User: How does a small protein grip an exposed β-strand, where backbone groups need hydrogen-bond partners and the side chains mix charge with hydrophobic surface? My target is an acyl-CoA thioesterase from Paenibacillus, and I have a 64-residue minibinder.

Target: MQEMTQDKWHRHELRVRYAETDQMGVVYHANYLAWLEIGRTELIRDLGFPYRKVEEMGLLLPVTEANLVYKKPARYDDLVQVLTRVTQLSGVRLQFGYEIRHGESEELLVTGTTSHVWVNPSWRPVRIEREAPELWALLASYMT

Starting binder: MSEFTAKVTVFTNKKGEKAFLLNGELVYADREGTFPGESYEERVVSLLTEEEARELLKELIAAQ

Structure prediction before any mutation:
Amino acid sequence: MQEMTQDKWHRHELRVRYAETDQMGVVYHANYLAWLEIGRTELIRDLGFPYRKVEEMGLLLPVTEANLVYKKPARYDDLVQVLTRVTQLSGVRLQFGYEIRHGESEELLVTGTTSHVWVNPSWRPVRIEREAPELWALLASYMT
Amino acid sequence: MSEFTAKVTVFTNKKGEKAFLLNGELVYADREGTFPGESYEERVVSLLTEEEARELLKELIAAQ
């Protein structure tokens, strides 16, 4: 039995590197934003649409807003899981939801959302279901 | 898209103390310093015009 409509999470695992931490071994907050980007980029890549291909199709996906809650820090050499799902897919808009969890304990470290608008190279909004119907259908499969 | 290049960042700690950034530059803070090791929230609003970003900052500062 395949997964139902609930909790369609893409999972990407990474090891925290020293360069991502301060002298106390705690991850700088800006690196969590980069991890969210990795999460959504890898989700879309796994659908068969690496960002280079998306851009070749004349589609750009700039971020309009990000909201993060930093509950507990990740630390140098931790294994962490970046969980990504689609929370809104309509018209010209796309929203992702995220959880960052410790890889061993599964403890919740960070939650977040990013909101995006699909635009063409002239930065005009476009309807993805018309411009890329296959990608639209695949993204909808991660909808909760 | 030269018009929509501004970004406003809001940090909020557990005490409700805030810091606001315009394009990465600090423009308001309730207290000096960062929030390392604390639980805190970050909101980043992007794709603003300069006017929209400054208006948002005015509203945020006035609410303090």

Expert: The binder pairs its fourth strand with the target's: binder Y40, E42, V44 and S46 make backbone hydrogen bonds to target Y70, L68, A66 and T64, respectively. All structures and binding outcomes here are computed, not measured. Each binder mutant is compared with the reference, the best design so far.

User: Binder Y40 lies against target Y70, and binder E41 against target V69. Should Y40->I with E41->W be considered a gain-of-binding mutant?

Expert: No, it is predicted to lose binding heavily. It has no reliable placement on the target, so contacts cannot explain the loss or show which substitution matters. The start remains the reference.

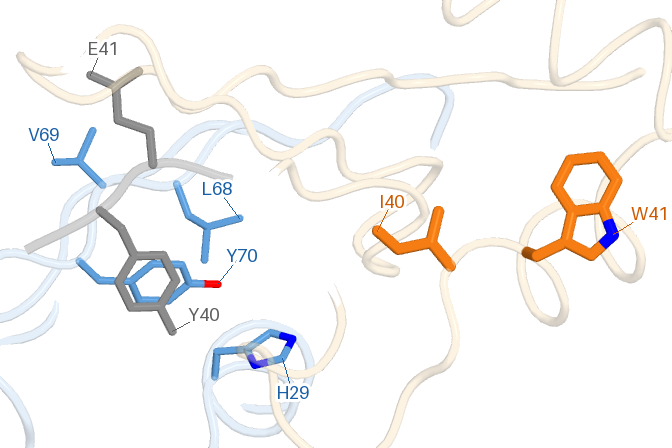
Y40->I and E41->W overlaid on the reference pose, with old side chains gray, new ones orange, and target H29, L68, V69 and Y70 blue. Throughout, dashed lines are the polar contacts of just the one model drawn; the description keeps to bonds found in a majority of the models.

User: Binder loop residue S39 hydrogen-bonds to the backbone of target Y70. Is S39->E neutral as far as binding goes?

Expert: No, it is predicted to be beneficial. The glutamate gives up that bond, rests against target V69 and K71, and forms a salt bridge with the lysine. Its longer reach and complementary charge probably account for the gain. S39->E is carried forward.

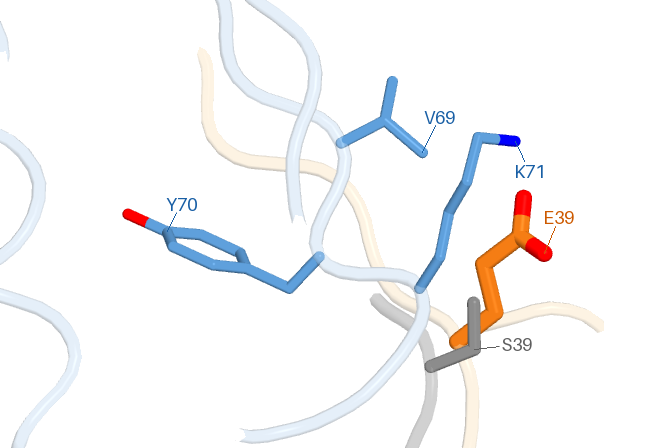
S39->E beside target V69, Y70 and K71.

User: Binder loop residues E3 and T34 make no lasting contact with the target. Is the interaction likely to be reinforced by E3->K with T34->P?

Expert: Yes, the prediction is for strong reinforcement. Binder P34 now meets H29 on a target helix, while binder K3 has no steady partner. Proline may stiffen the loop while offering a nonpolar face to the histidine, though neither substitution is tested alone. Both join the reference.

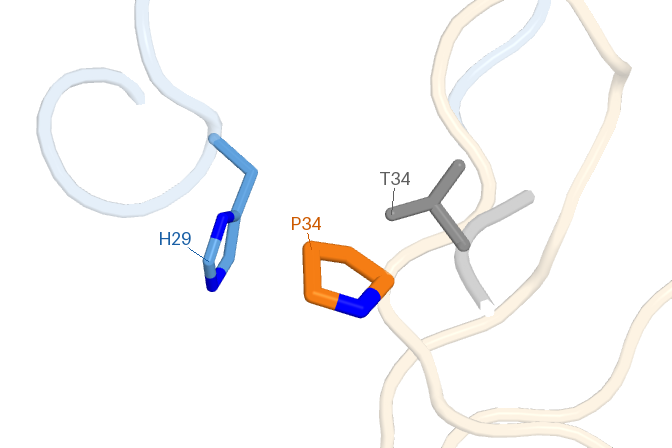
T34->P near target H29, with the previous binder overlaid on the new pose.

User: Binder loop residue E38 grazes target Y70, while binder E42 lies against that tyrosine and hydrogen-bonds to it. Any binding penalty from E38->H with E42->W?

Expert: Yes, a large predicted penalty, so neither is kept. No dependable bound structure emerges. Tryptophan might be too bulky here, but the two effects cannot be separated.

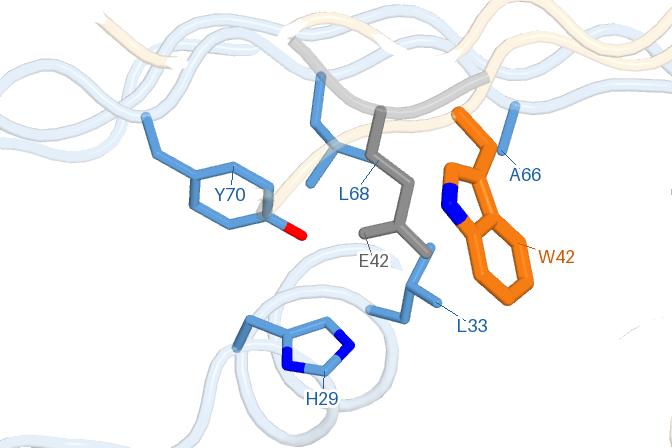
E42->W overlaid on the reference pose, with target H29, L33, A66, L68 and Y70.

User: Binder E39 forms a salt bridge with target K71, and binder R43 forms one with target E65 while touching target N67. Does E39->Q with R43->A make a weaker binder?

Expert: Yes, a far weaker one in the prediction, and the reference stands. The mutant's position on the target is uncertain. Each substitution removes a charge needed for a salt bridge, which plausibly explains the loss.

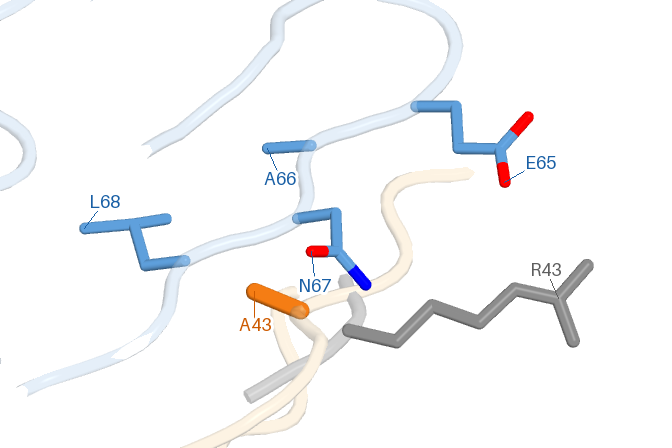
R43->A with target E65, A66, N67 and L68.

User: Binder Y40 and E42 both lean on target Y70. Does Y40->L with E42->H count as a gain-of-binding mutant?

Expert: No, computed binding falls sharply, and the pair is dropped. Both new residues keep the strand pairing and touch target Y70, with the histidine hydrogen-bonding to it. The leucine also reaches target H29, and the histidine rests on target L68. However, binder P34 leaves target H29 and binder E39 slips off target V69, suggesting that the neighboring loop is disturbed.

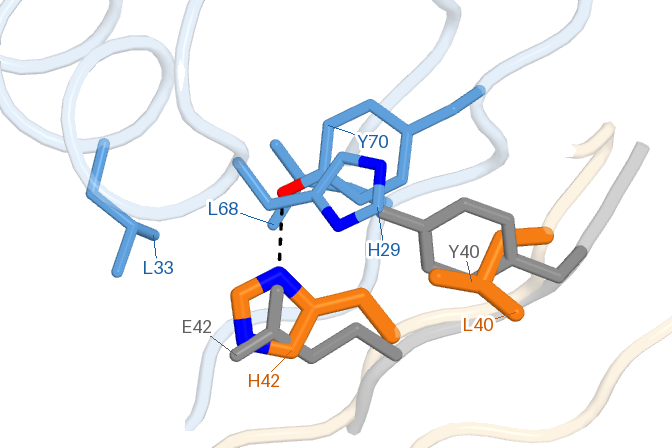
E42->H and Y40->L among target H29, L33, L68 and Y70.

User: Binder R43 reaches from the pairing strand to target E65 and N67. Is R43->M alone a neutral change?

Expert: No, it is predicted to be highly detrimental and is not kept. There is no trustworthy pose to inspect. Methionine is long but uncharged, so the missing salt bridge to target E65 is the likely cause.

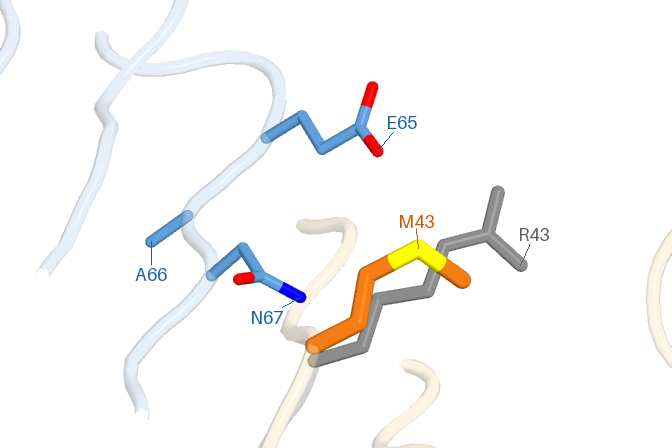
R43->M with target E65, A66 and N67.

User: Binder Y40 sets its ring against target Y70. Is Y40->F likely to reinforce the interaction?

Expert: No, predicted binding is left about as it is. Phenylalanine retains the backbone bond and packing with target Y70 and also touches target H29, so the hydroxyl it lacks seems dispensable. The reference keeps Y40.

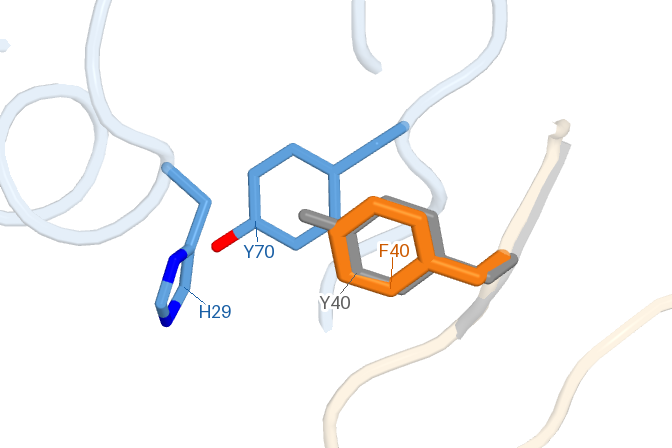
Y40->F beside target H29 and Y70.

User: Returning to binder Y40 and E42, both in contact with target Y70, is there any penalty from Y40->L with E42->M?

Expert: Yes, a penalty is predicted, and the reference is unchanged. The methionine touches target L33 and Y70, while the leucine keeps its backbone bond but rests on target H29 instead of Y70. Binder K3 gains target W123, and binder F4 gains target P62 and T64. Meanwhile, binder F11 and P34 lose target H29, and binder E39 loses target V69. Those losses may outweigh the gains, but this mutant alone cannot assign blame.

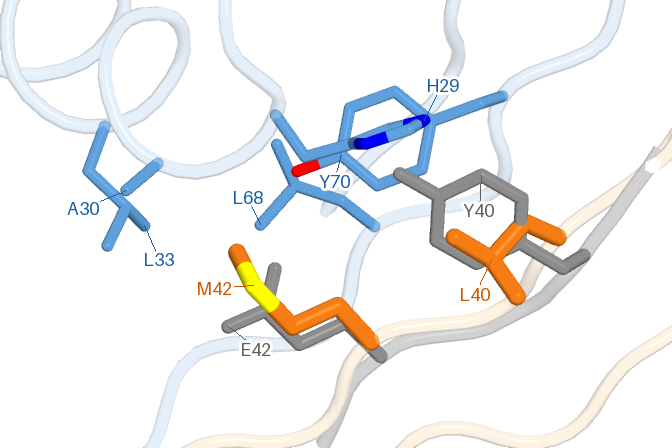
E42->M and Y40->L among target H29, A30, L33, L68 and Y70.

User: F11, on the binder's first strand, touches target H29, and binder V44 pairs with target A66. Can you tell me whether F11->S with V44->L weakens binding?

Expert: Yes, binding is expected to be much weaker, so neither is retained. Leucine preserves the backbone bond, but serine has no steady target contact, and binder P34 also loses target H29. New hydrogen bonds from binder Y40 to target H29 and from binder S46 to the backbone of target V63 apparently do not compensate. Losing the phenyl ring may be costly, though the leucine could contribute.

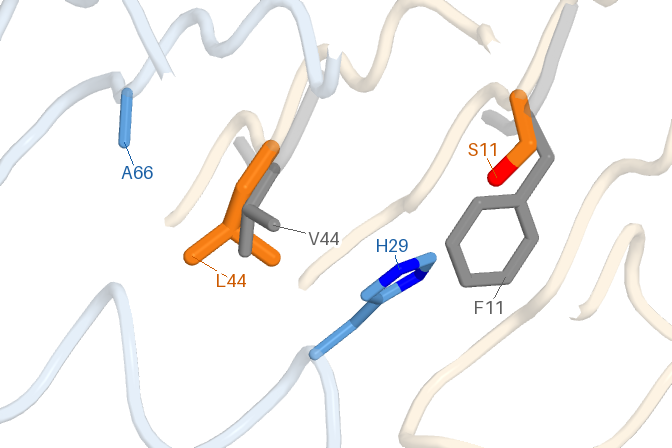
V44->L and F11->S with target H29 and A66.

User: Binder E42 pairs with target L68 and hydrogen-bonds to target Y70. Should E42->M alone be considered a gain-of-binding mutant?

Expert: Yes, it gains predicted binding and becomes the reference. Methionine keeps the backbone pairing and settles among target H29, L33 and Y70, a patch that seems to suit a flexible nonpolar chain better than a carboxylate. Binder K3 picks up target W123 and binder F4 picks up target P62 and T64, while binder L47 releases target P62 and W123. Since the same substitution fares worse alongside Y40->L, that leucine looks like the liability in the earlier pair.

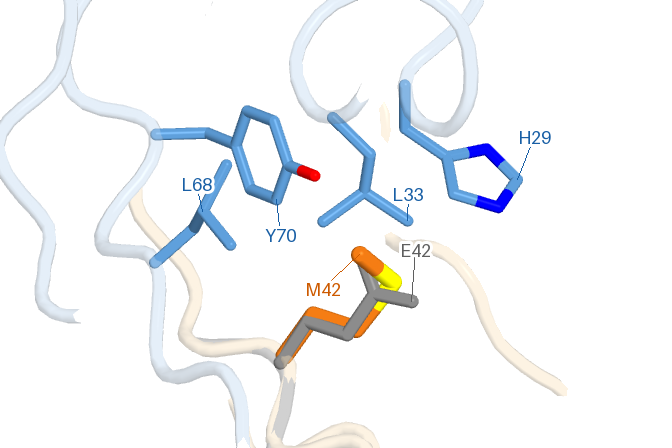
E42->M among target H29, L33, L68 and Y70.

User: Binder Y40 still rests on target Y70, and binder R43 still bridges to target E65. Is Y40->F with R43->N neutral for binding?

Expert: No, it is modelled as very detrimental and is set aside. Phenylalanine again touches target H29 and Y70. Asparagine hydrogen-bonds to target E65 and the backbone of target A66, and binder E41 gains a bond to target N67, but the salt bridge is gone. Because Y40->F is about neutral in the previous reference, R43->N is the likelier cause.

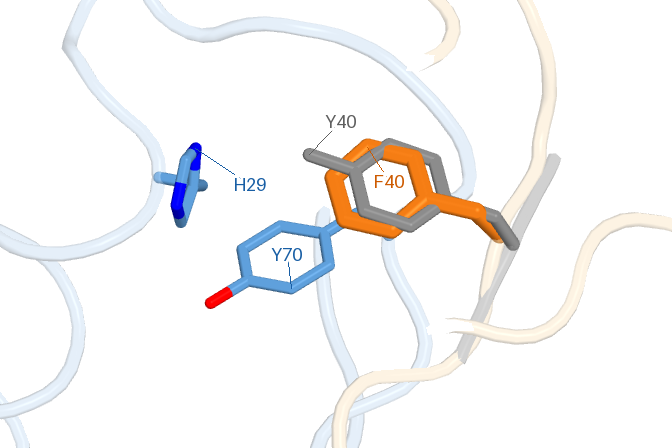
Y40->F in the double mutant, with target H29 and Y70.

User: Binder F11 sits against target H29. Is the interaction likely to be reinforced by F11->E?

Expert: No, it is predicted to be badly undermined, so F11 stays. The glutamate finds no stable target partner. Binder Y40 and P36 gain contact with target H29 and V26, respectively, binder M1 replaces K3 on target W123, and binder F4 loses target P62 and T64. The phenyl ring probably helps seat the binder against target H29 and may also support its fold.

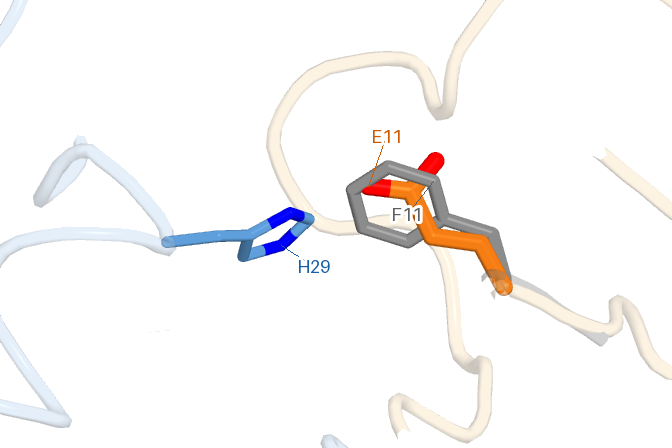
F11->E near target H29.

User: Binder K3 now touches target W123, and binder Y40 touches target Y70. Any binding penalty from K3->W with Y40->I?

Expert: Yes, a steep computed penalty, and both are discarded. The new tryptophan makes no lasting target contact. Isoleucine keeps the backbone bond and touches target Y70 and H29, but binder P34 and M42 both lose that histidine. A branched side chain may unsettle this cluster, although K3->W could share the blame.

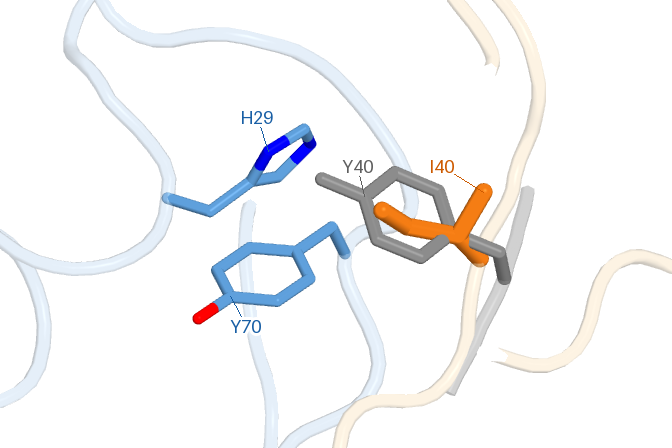
Y40->I beside target H29 and Y70.

User: Binder loop residues K3 and L48 both lie against target W123. I wonder whether K3->L with L48->N makes a weaker binder.

Expert: Yes, far weaker by prediction, so the reference holds. Binder L3 still touches target W123, but binder N48 does not. Losing nonpolar cover for the indole is a reasonable explanation, though neither substitution is isolated.

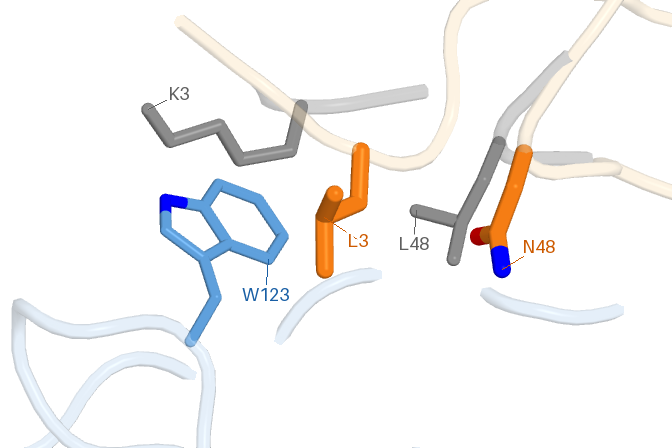
K3->L and L48->N around target W123.

User: Binder F11 contacts target H29, and binder E38 only brushes target Y70. Is F11->I with E38->D a gain-of-binding mutant?

Expert: No, a large loss of binding is predicted, and neither is adopted. Neither new residue holds a target contact, and binder P34 leaves target H29 as binder Y40 meets it. Hydrophobicity alone may be insufficient at binder position 11, although E38->D could also matter.

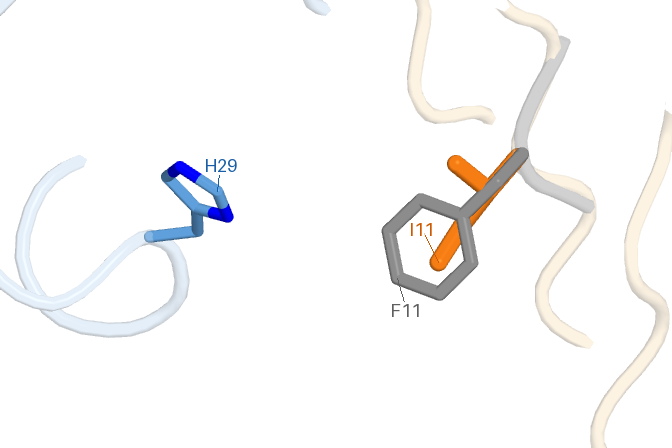
F11->I near target H29.

User: Which design comes out best overall?

Expert: The one carrying E3->K, T34->P, S39->E and E42->M. It is predicted to bind far better than the start, with a confidently modelled interface.

Final binder: MSKFTAKVTVFTNKKGEKAFLLNGELVYADREGPFPGEEYEMRVVSLLTEEEARELLKELIAAQ

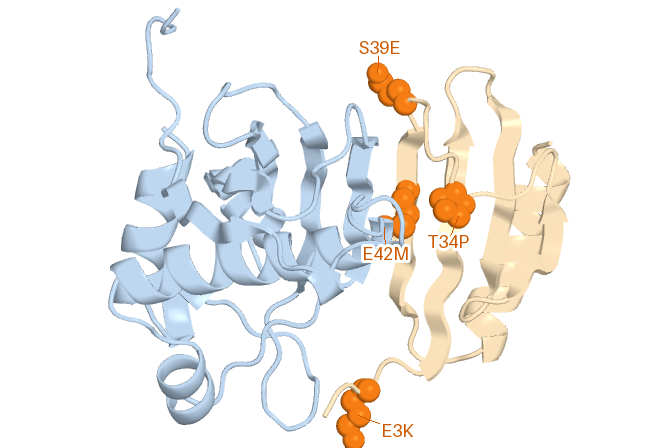
The whole final complex, with the target pale blue, the binder pale orange, and side chains that differ from the start as orange spheres.

User: What does this target want from a binder?

Expert: The predictions favor a strand that pairs through binder positions 40, 42, 44 and 46, with complementary charges alongside: glutamate at 39 for target K71 and arginine at 43 for target E65. Around target H29, L33 and Y70, they favor a binder with phenylalanine at 11, tyrosine or phenylalanine at 40, and flexible, nonpolar methionine at 42. Binder P34 and K3 are supported as a pair, and binder K3, F4 and L48 cover target W123.

They disfavor removing the binder's positive charge at 43 or replacing its rings at 11 and 40 with nonaromatic side chains. Rings at binder position 42 and a polar residue at 48 also look risky, though that evidence comes only from double mutants.